User: The target is an L,D-TPase catalytic domain-containing protein from Verrucomicrobiota.

Target sequence: MIKVRKLAQCATAGALLLLANCASQKPVAQTDQNGKPINPYPVGTYEHFKAEPTYPKTHSVWKNEELLSRTDASNSHIKIDLATQRGFLMNGEEVVIDYPICSGVKSRPTPTGTFYIMEKIVDKSSNRYGKIVDAEGKVVNRDADALKDPVPEGGQFVGAPMRYWMRLTHDGVGHHIGPVRRYPASHACVRGPSGTIPTVYSKVKAGTRVVIE

Starting minibinder: MTKKEKKELKKEIQKEMDKLMEIYDKVMTILDEQGEPSDEEKDLVDDIEFAIMEADQELLGIVISLS

The predicted pose of the binder on its target:
Amino acid sequence: MIKVRKLAQCATAGALLLLANCASQKPVAQTDQNGKPINPYPVGTYEHFKAEPTYPKTHSVWKNEELLSRTDASNSHIKIDLATQRGFLMNGEEVVIDYPICSGVKSRPTPTGTFYIMEKIVDKSSNRYGKIVDAEGKVVNRDADALKDPVPEGGQFVGAPMRYWMRLTHDGVGHHIGPVRRYPASHACVRGPSGTIPTVYSKVKAGTRVVIE
Amino acid sequence: MTKKEKKELKKEIQKEMDKLMEIYDKVMTILDEQGEPSDEEKDLVDDIEFAIMEADQELLGIVISLS
Repeated sequence: MIKVRKLAQCATAGALLLLANCASQKPVAQTDQNGKPINPYPVGTYEHFKAEPTYPKTHSVWKNEELLSRTDASNSHIKIDLATQRGFLMNGEEVVIDYPICSGVKSRPTPTGTFYIMEKIVDKSSNRYGKIVDAEGKVVNRDADALKDPVPEGGQFVGAPMRYWMRLTHDGVGHHIGPVRRYPASHACVRGPSGTIPTVYSKVKAGTRVVIE
Repeated sequence: MTKKEKKELKKEIQKEMDKLMEIYDKVMTILDEQGEPSDEEKDLVDDIEFAIMEADQELLGIVISLS
């Protein structure tokens, strides 16, 4: 109230009290003994999970176990939110799992739009991105592009793991287990955590809708 | 090895690969609690990630060979 001179200019107490009441419909932050905000929602609810200060950047996963038990490939789809770096296993309009993802860097962005899973492979290795080793097995390139980077004589290209691969595009964008940073860091693919992706993979099929926005 | 024995070994290795990547996810959770990383901390994360991905890649090679 004191921070805003406009509140003082609205010094007609009766009418301003009614307007202030409407403006104060938003939750007032409660604080603990250290001045930190207290989360007002019950522990274990999705609202509580989303109201934590670390959300959406947290590596934490929220799961509706009851809904998950009723979710399968016939009623599921996936949503990916690039702005928050979160992924969602959906059942209709309901969130079944909210999990962290890591999408493509600015120079190799993850495409937006509606996609359909084209194939599923548990033990996929990348044909394009990986490492290059020399004839002695020494790593000479930790972040190789097989289309651009030469393999020395007697060496080889070794593709990066993309386990629980769910292909989204013909040119090799997919969703799979991989390192999840709190910022975009991939070559267009959507990487997800190993604690979650196998479950998501088990609940989808070829043809399952994936919305990336 | 028999086909049955290969399938069982493959399954056990895949289970351990999942646990290896869970260690990475837990480490990243701990680091997230430290706030925005410096450039030096990003380099350290790159090295940790590479080390874990090296192990994961070798295990995948074994899994593929058992298929």

Advisor: Every structure and binding outcome here comes from computation rather than experiment.

User: What happens with M17Y in the binder's first helix and E49D in its second?

Advisor: The pair is predicted to be strongly deleterious. M17 rests against target R163, which the tyrosine only grazes. D49 keeps the salt bridge to target R181 but, one carbon shorter, loses the packing on P179. Binder Q14, D18 and E22 also lose polar contacts. Either mutation could be responsible, and the starting design remains the incumbent.

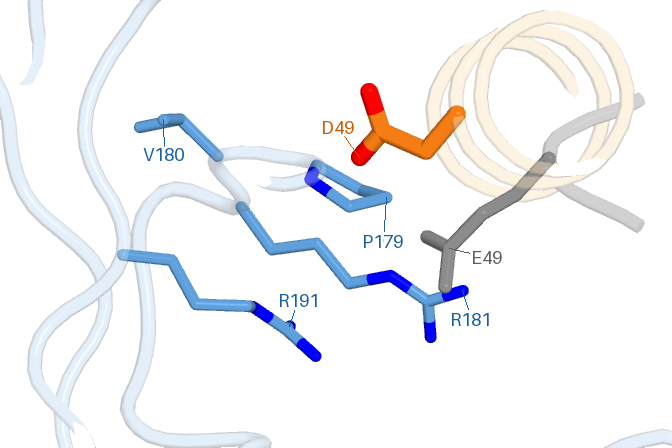
E49D beside target P179, V180, R181 and R191, with the old side chain gray, the new one orange and target residues blue. Here and below, any dashes link polar atoms that lie close in one sampled model; the discussion ignores those that don't recur across predictions.

User: How about D25E in helix 1 with F50D in helix 2?

Advisor: This mutant is predicted to be neutral, so it is not kept. The longer E25 retains its contacts with target P193 and S194 and adds hydrogen bonds to the S194 side chain and G195 backbone. D50 gives up the ring's packing on target V139 and R142, while binder E54 gains a salt bridge to R142. Gains and losses may cancel.

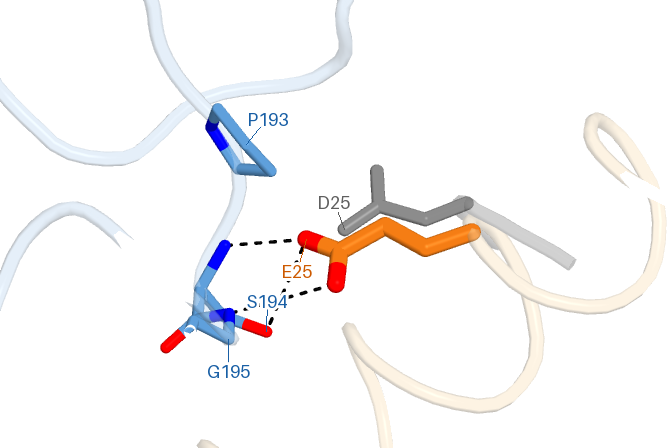
D25E with target P193, S194 and G195.

User: And E54V, in helix 2?

Advisor: The prediction is neutral, leaving the incumbent in place. E54 packs against target K131 and pairs with its charge, whereas valine hardly reaches it. Binder D25 loses its contacts too. That salt bridge seems dispensable here.

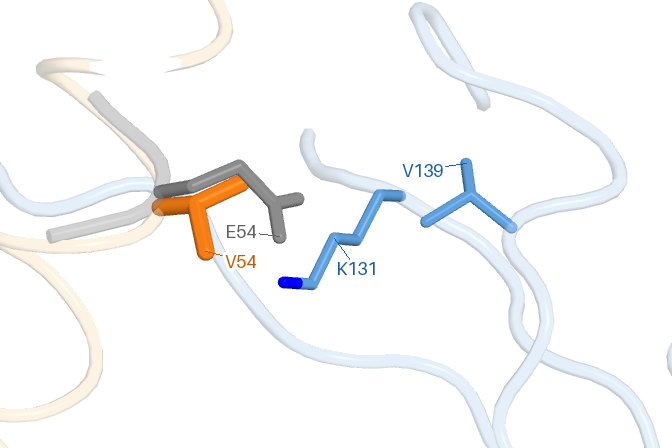
E54V with target K131 and V139.

User: What does V63L do, near the binder's C-terminus?

Advisor: It is predicted to be deleterious and is dropped. Valine and leucine both lie against target D123, so the contacts do not explain the decline.

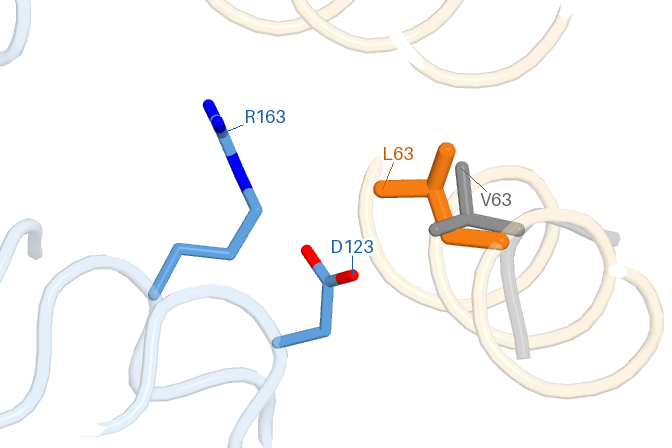
V63L with target D123 and R163.

User: Suppose M17Y is paired with E22S, both in helix 1?

Advisor: Together they are predicted to be neutral, and neither is retained. Y17 packs on target R163, as methionine does, and also on I177. S22 loses the backbone hydrogen bond to target S194. R163 swaps its salt bridge from binder D18 to D56. Since tyrosine is tolerated here, suspicion for the first mutant shifts toward E49D, though that mutation is not isolated.

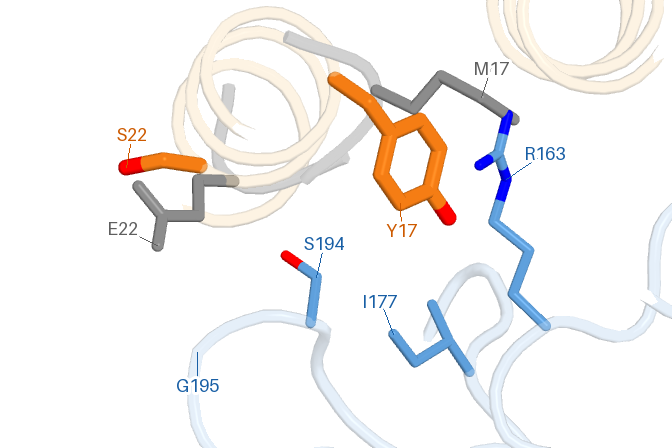
M17Y and E22S with target R163, I177, S194 and G195.

User: What about E22A alone?

Advisor: Alanine is predicted to be neutral, and the incumbent stands. The hydrogen bond to target S194 survives, as it uses the binder's backbone. The glutamate side chain apparently adds little.

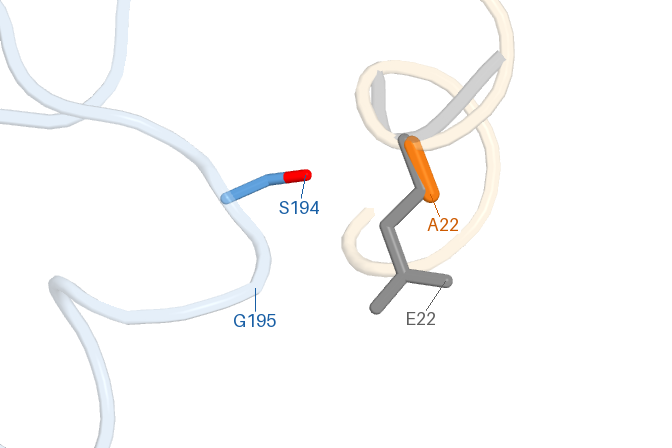
E22A with target S194 and G195.

User: How does M53F fare, in the middle of helix 2?

Advisor: A strongly deleterious effect is predicted, so methionine stays. M53 packs against target P161 and P179, and phenylalanine touches both, plus G178. The contacts alone do not account for the loss. A rigid ring may fit these prolines less well than a flexible chain.

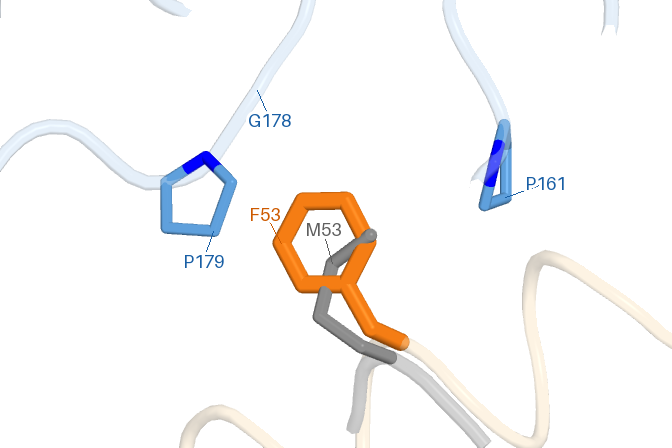
M53F with target P161, G178 and P179.

User: And V45Q, early in helix 2?

Advisor: That is predicted to be neutral and is not adopted. V45 has no lasting contact with the target, and glutamine merely brushes R181. Binder Y24 gains a hydrogen bond to that arginine, with no evident benefit.

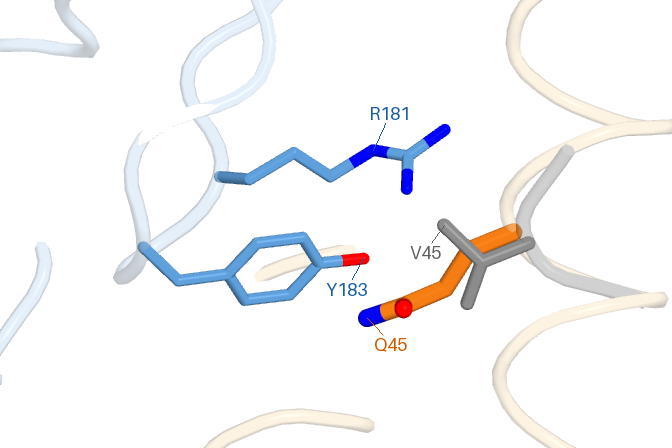
V45Q near target R181 and Y183.

User: What of D18N in helix 1 with E36R in the connecting loop?

Advisor: The predicted effect is neutral, so the starting design is still the incumbent. N18 replaces the salt bridge to target R163 with a hydrogen bond and keeps its backbone bond to S194. Binder D56 now pairs with R163, perhaps compensating. Neither residue at position 36 steadily engages the target.

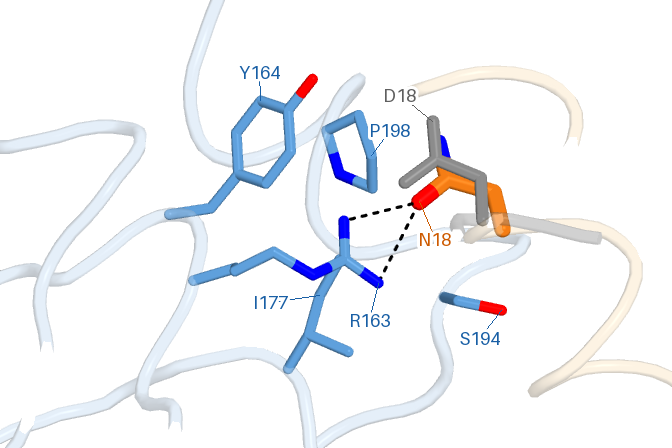
D18N with target R163, I177 and S194.

User: What if D25E is combined with Q57E in helix 2?

Advisor: This mutant is predicted to be beneficial and becomes the incumbent. E25 keeps its contacts with target P193 and the S194 backbone, adding a hydrogen bond to the serine side chain. E57 still packs on target K131, V158 and P161, but trades glutamine's hydrogen bonds to K131 and the V158 and G159 backbone for a salt bridge with K131. A negative charge plausibly suits that lysine, although neither mutation can be credited alone.

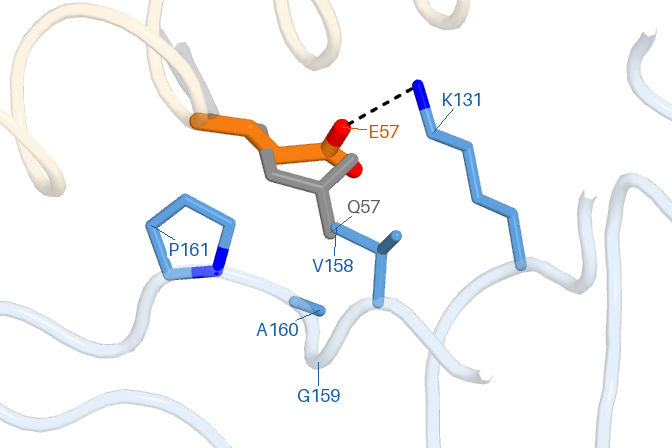
Q57E with target K131, V158, G159 and P161.

User: What does F50D do on this background?

Advisor: Here it is predicted to be strongly deleterious, and F50 is kept. The ring packs on target K131, V139 and R142, while aspartate instead pairs with R181 in a shifted pose. Binder K10, M17 and M53 lose their contacts with target D123, R163 and P161, respectively. This mutant differs from the neutral D25E/F50D only by Q57E, so the ring's importance seems to depend on context. Perhaps it helps position K131 for E57.

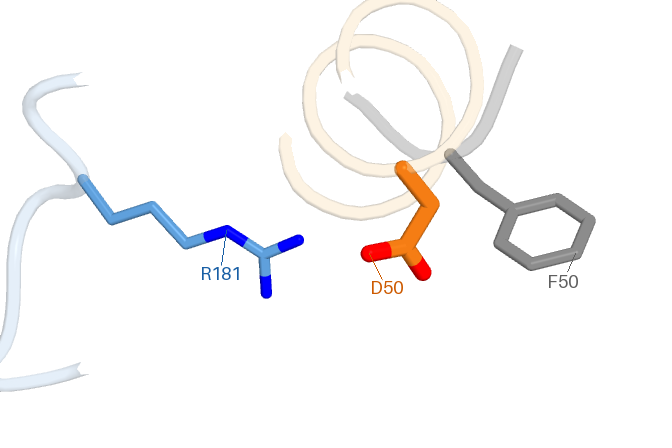
F50D with target R181, the old binder laid onto the new pose.

User: How about D46W and I64R, toward opposite ends of helix 2?

Advisor: They are predicted to be strongly deleterious and are discarded. In the incumbent, D46 forms a salt bridge with target R181 and a backbone hydrogen bond to R142, while I64 only skims D123. The mutant cannot be placed on the target reliably, so its contacts are unknown. Replacing an acid with a bulky ring between two arginines is one possible cause.

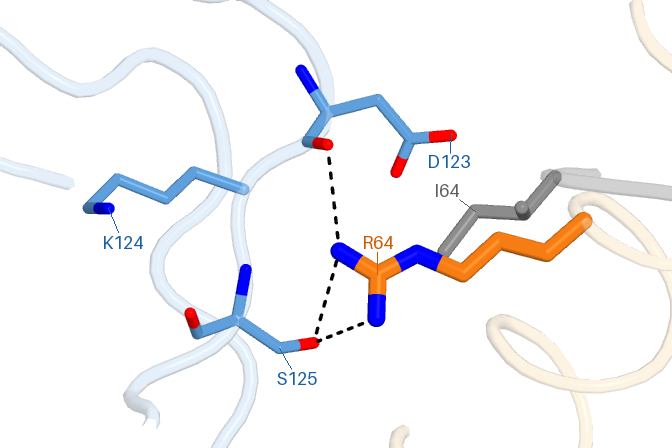
I64R with target D123, K124 and S125.

User: And E49R with L60Y, also in helix 2?

Advisor: The prediction is strongly deleterious, so both are set aside. E49 packs on target P179 and pairs with R181, and L60 nestles against target D123, S125, P161 and R163. No dependable binding mode emerges for the mutant. Arginine could repel R181, and tyrosine could crowd the leucine's site, but their effects cannot be separated.

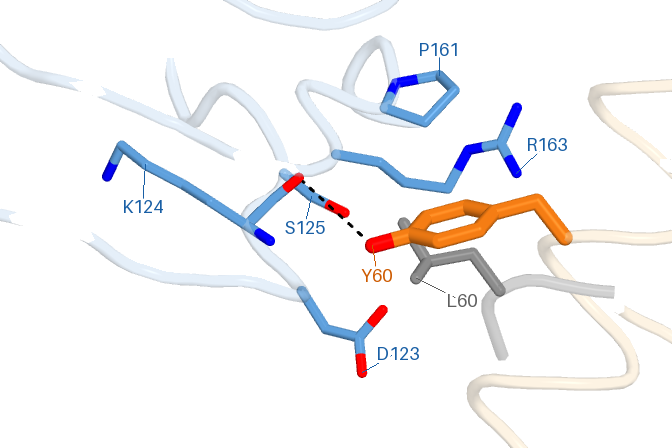
L60Y with target D123, S125, P161 and R163.

User: What happens with E25Y and E57D?

Advisor: This pair is predicted to be strongly deleterious, and both glutamates stay. The incumbent uses them to engage target P193 and S194 at one site and K131, V158 and P161 at the other. The mutant's placement is too uncertain to assign contacts. Tyrosine may be too large beside S194, or aspartate too short to both pack and reach K131.

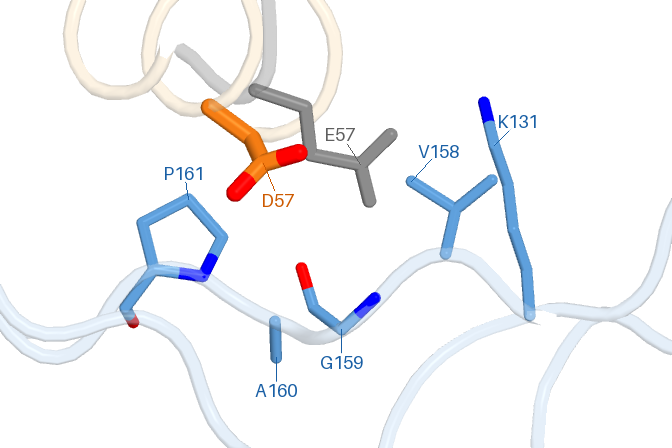
E57D laid onto the earlier design's pose, with target K131, V158, G159 and P161.

User: What about M28L in helix 1 with V45D in helix 2?

Advisor: These are predicted to be strongly deleterious and are not carried forward. M28 packs on target H59, whereas leucine makes only glancing contact with H59 and V180. V45 leans on target R181 in this incumbent, but D45 makes no stable contact despite its complementary charge. Binder M21 also loses target G178 and P179, and K10 loses D123. Reduced packing may explain the result, with either mutation contributing.

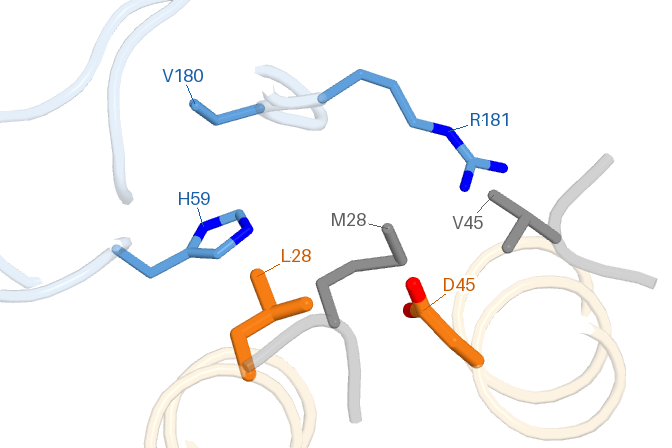
M28L and V45D with target H59, V180 and R181.

User: And Y24W, in helix 1?

Advisor: Tryptophan is predicted to be beneficial, making this mutant the incumbent. Y24 packs on target P179. W24 keeps that contact, extends to R181 and hydrogen-bonds to the V180 backbone. The indole likely suits this loop because it offers both a broader face and an NH donor.

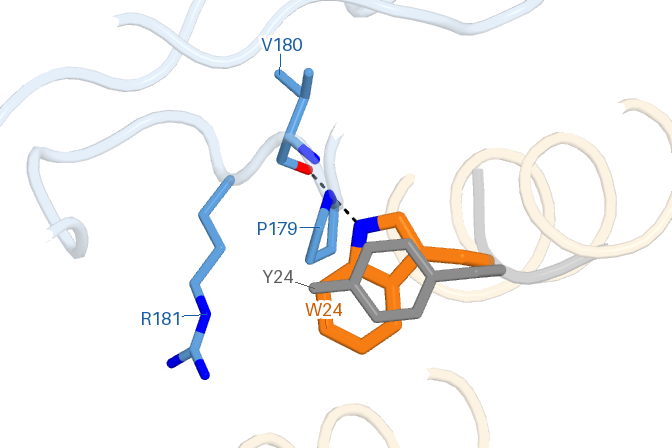
Y24W with target P179, V180 and R181.

User: Which design is best overall, and what does this target want from a binder?

Advisor: The best carries Y24W, D25E and Q57E. It is predicted to be a large improvement on the start, with a confidently modelled interface.

Its sequence: MTKKEKKELKKEIQKEMDKLMEIWEKVMTILDEQGEPSDEEKDLVDDIEFAIMEADEELLGIVISLS

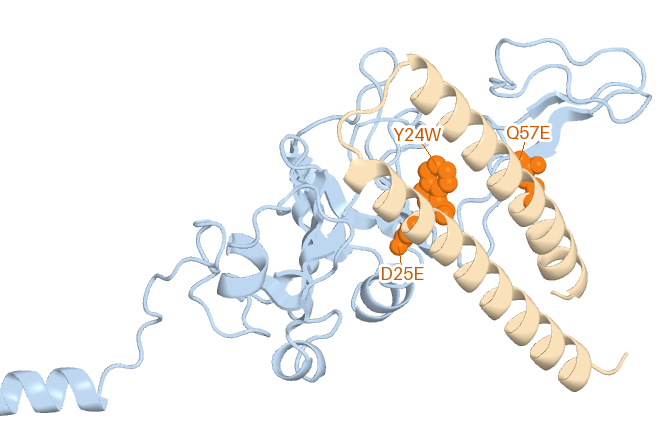
The final complex, with the target pale blue, the binder pale orange and side chains that differ from the start as orange spheres.

The predictions favor close nonpolar packing alongside acids that meet the target's basic residues. Binder M21, W24 and M53 gather around target P179, with tryptophan preferred over tyrosine at 24 and methionine over phenylalanine at 53. F50 covers target K131, V139 and R142, and matters once E57 is present. M28 on target H59, V45 on R181 and L60 near P161 are worth keeping, though the evidence against replacing them comes from double mutants.

Among the acids, the predictions favor binder E25 beside target P193 together with E57 against K131. D46 and E49 pair with target R181, and every mutant altering either fares much worse, always with a second mutation present. Binder positions 18, 22, 36 and 54 appear more forgiving on the starting background.

The predictions argue against extra bulk at 53 or 63, aspartate at 50 alongside E57, and, less certainly, shortening the glutamates at 49 or 57 or reversing the charge at 49.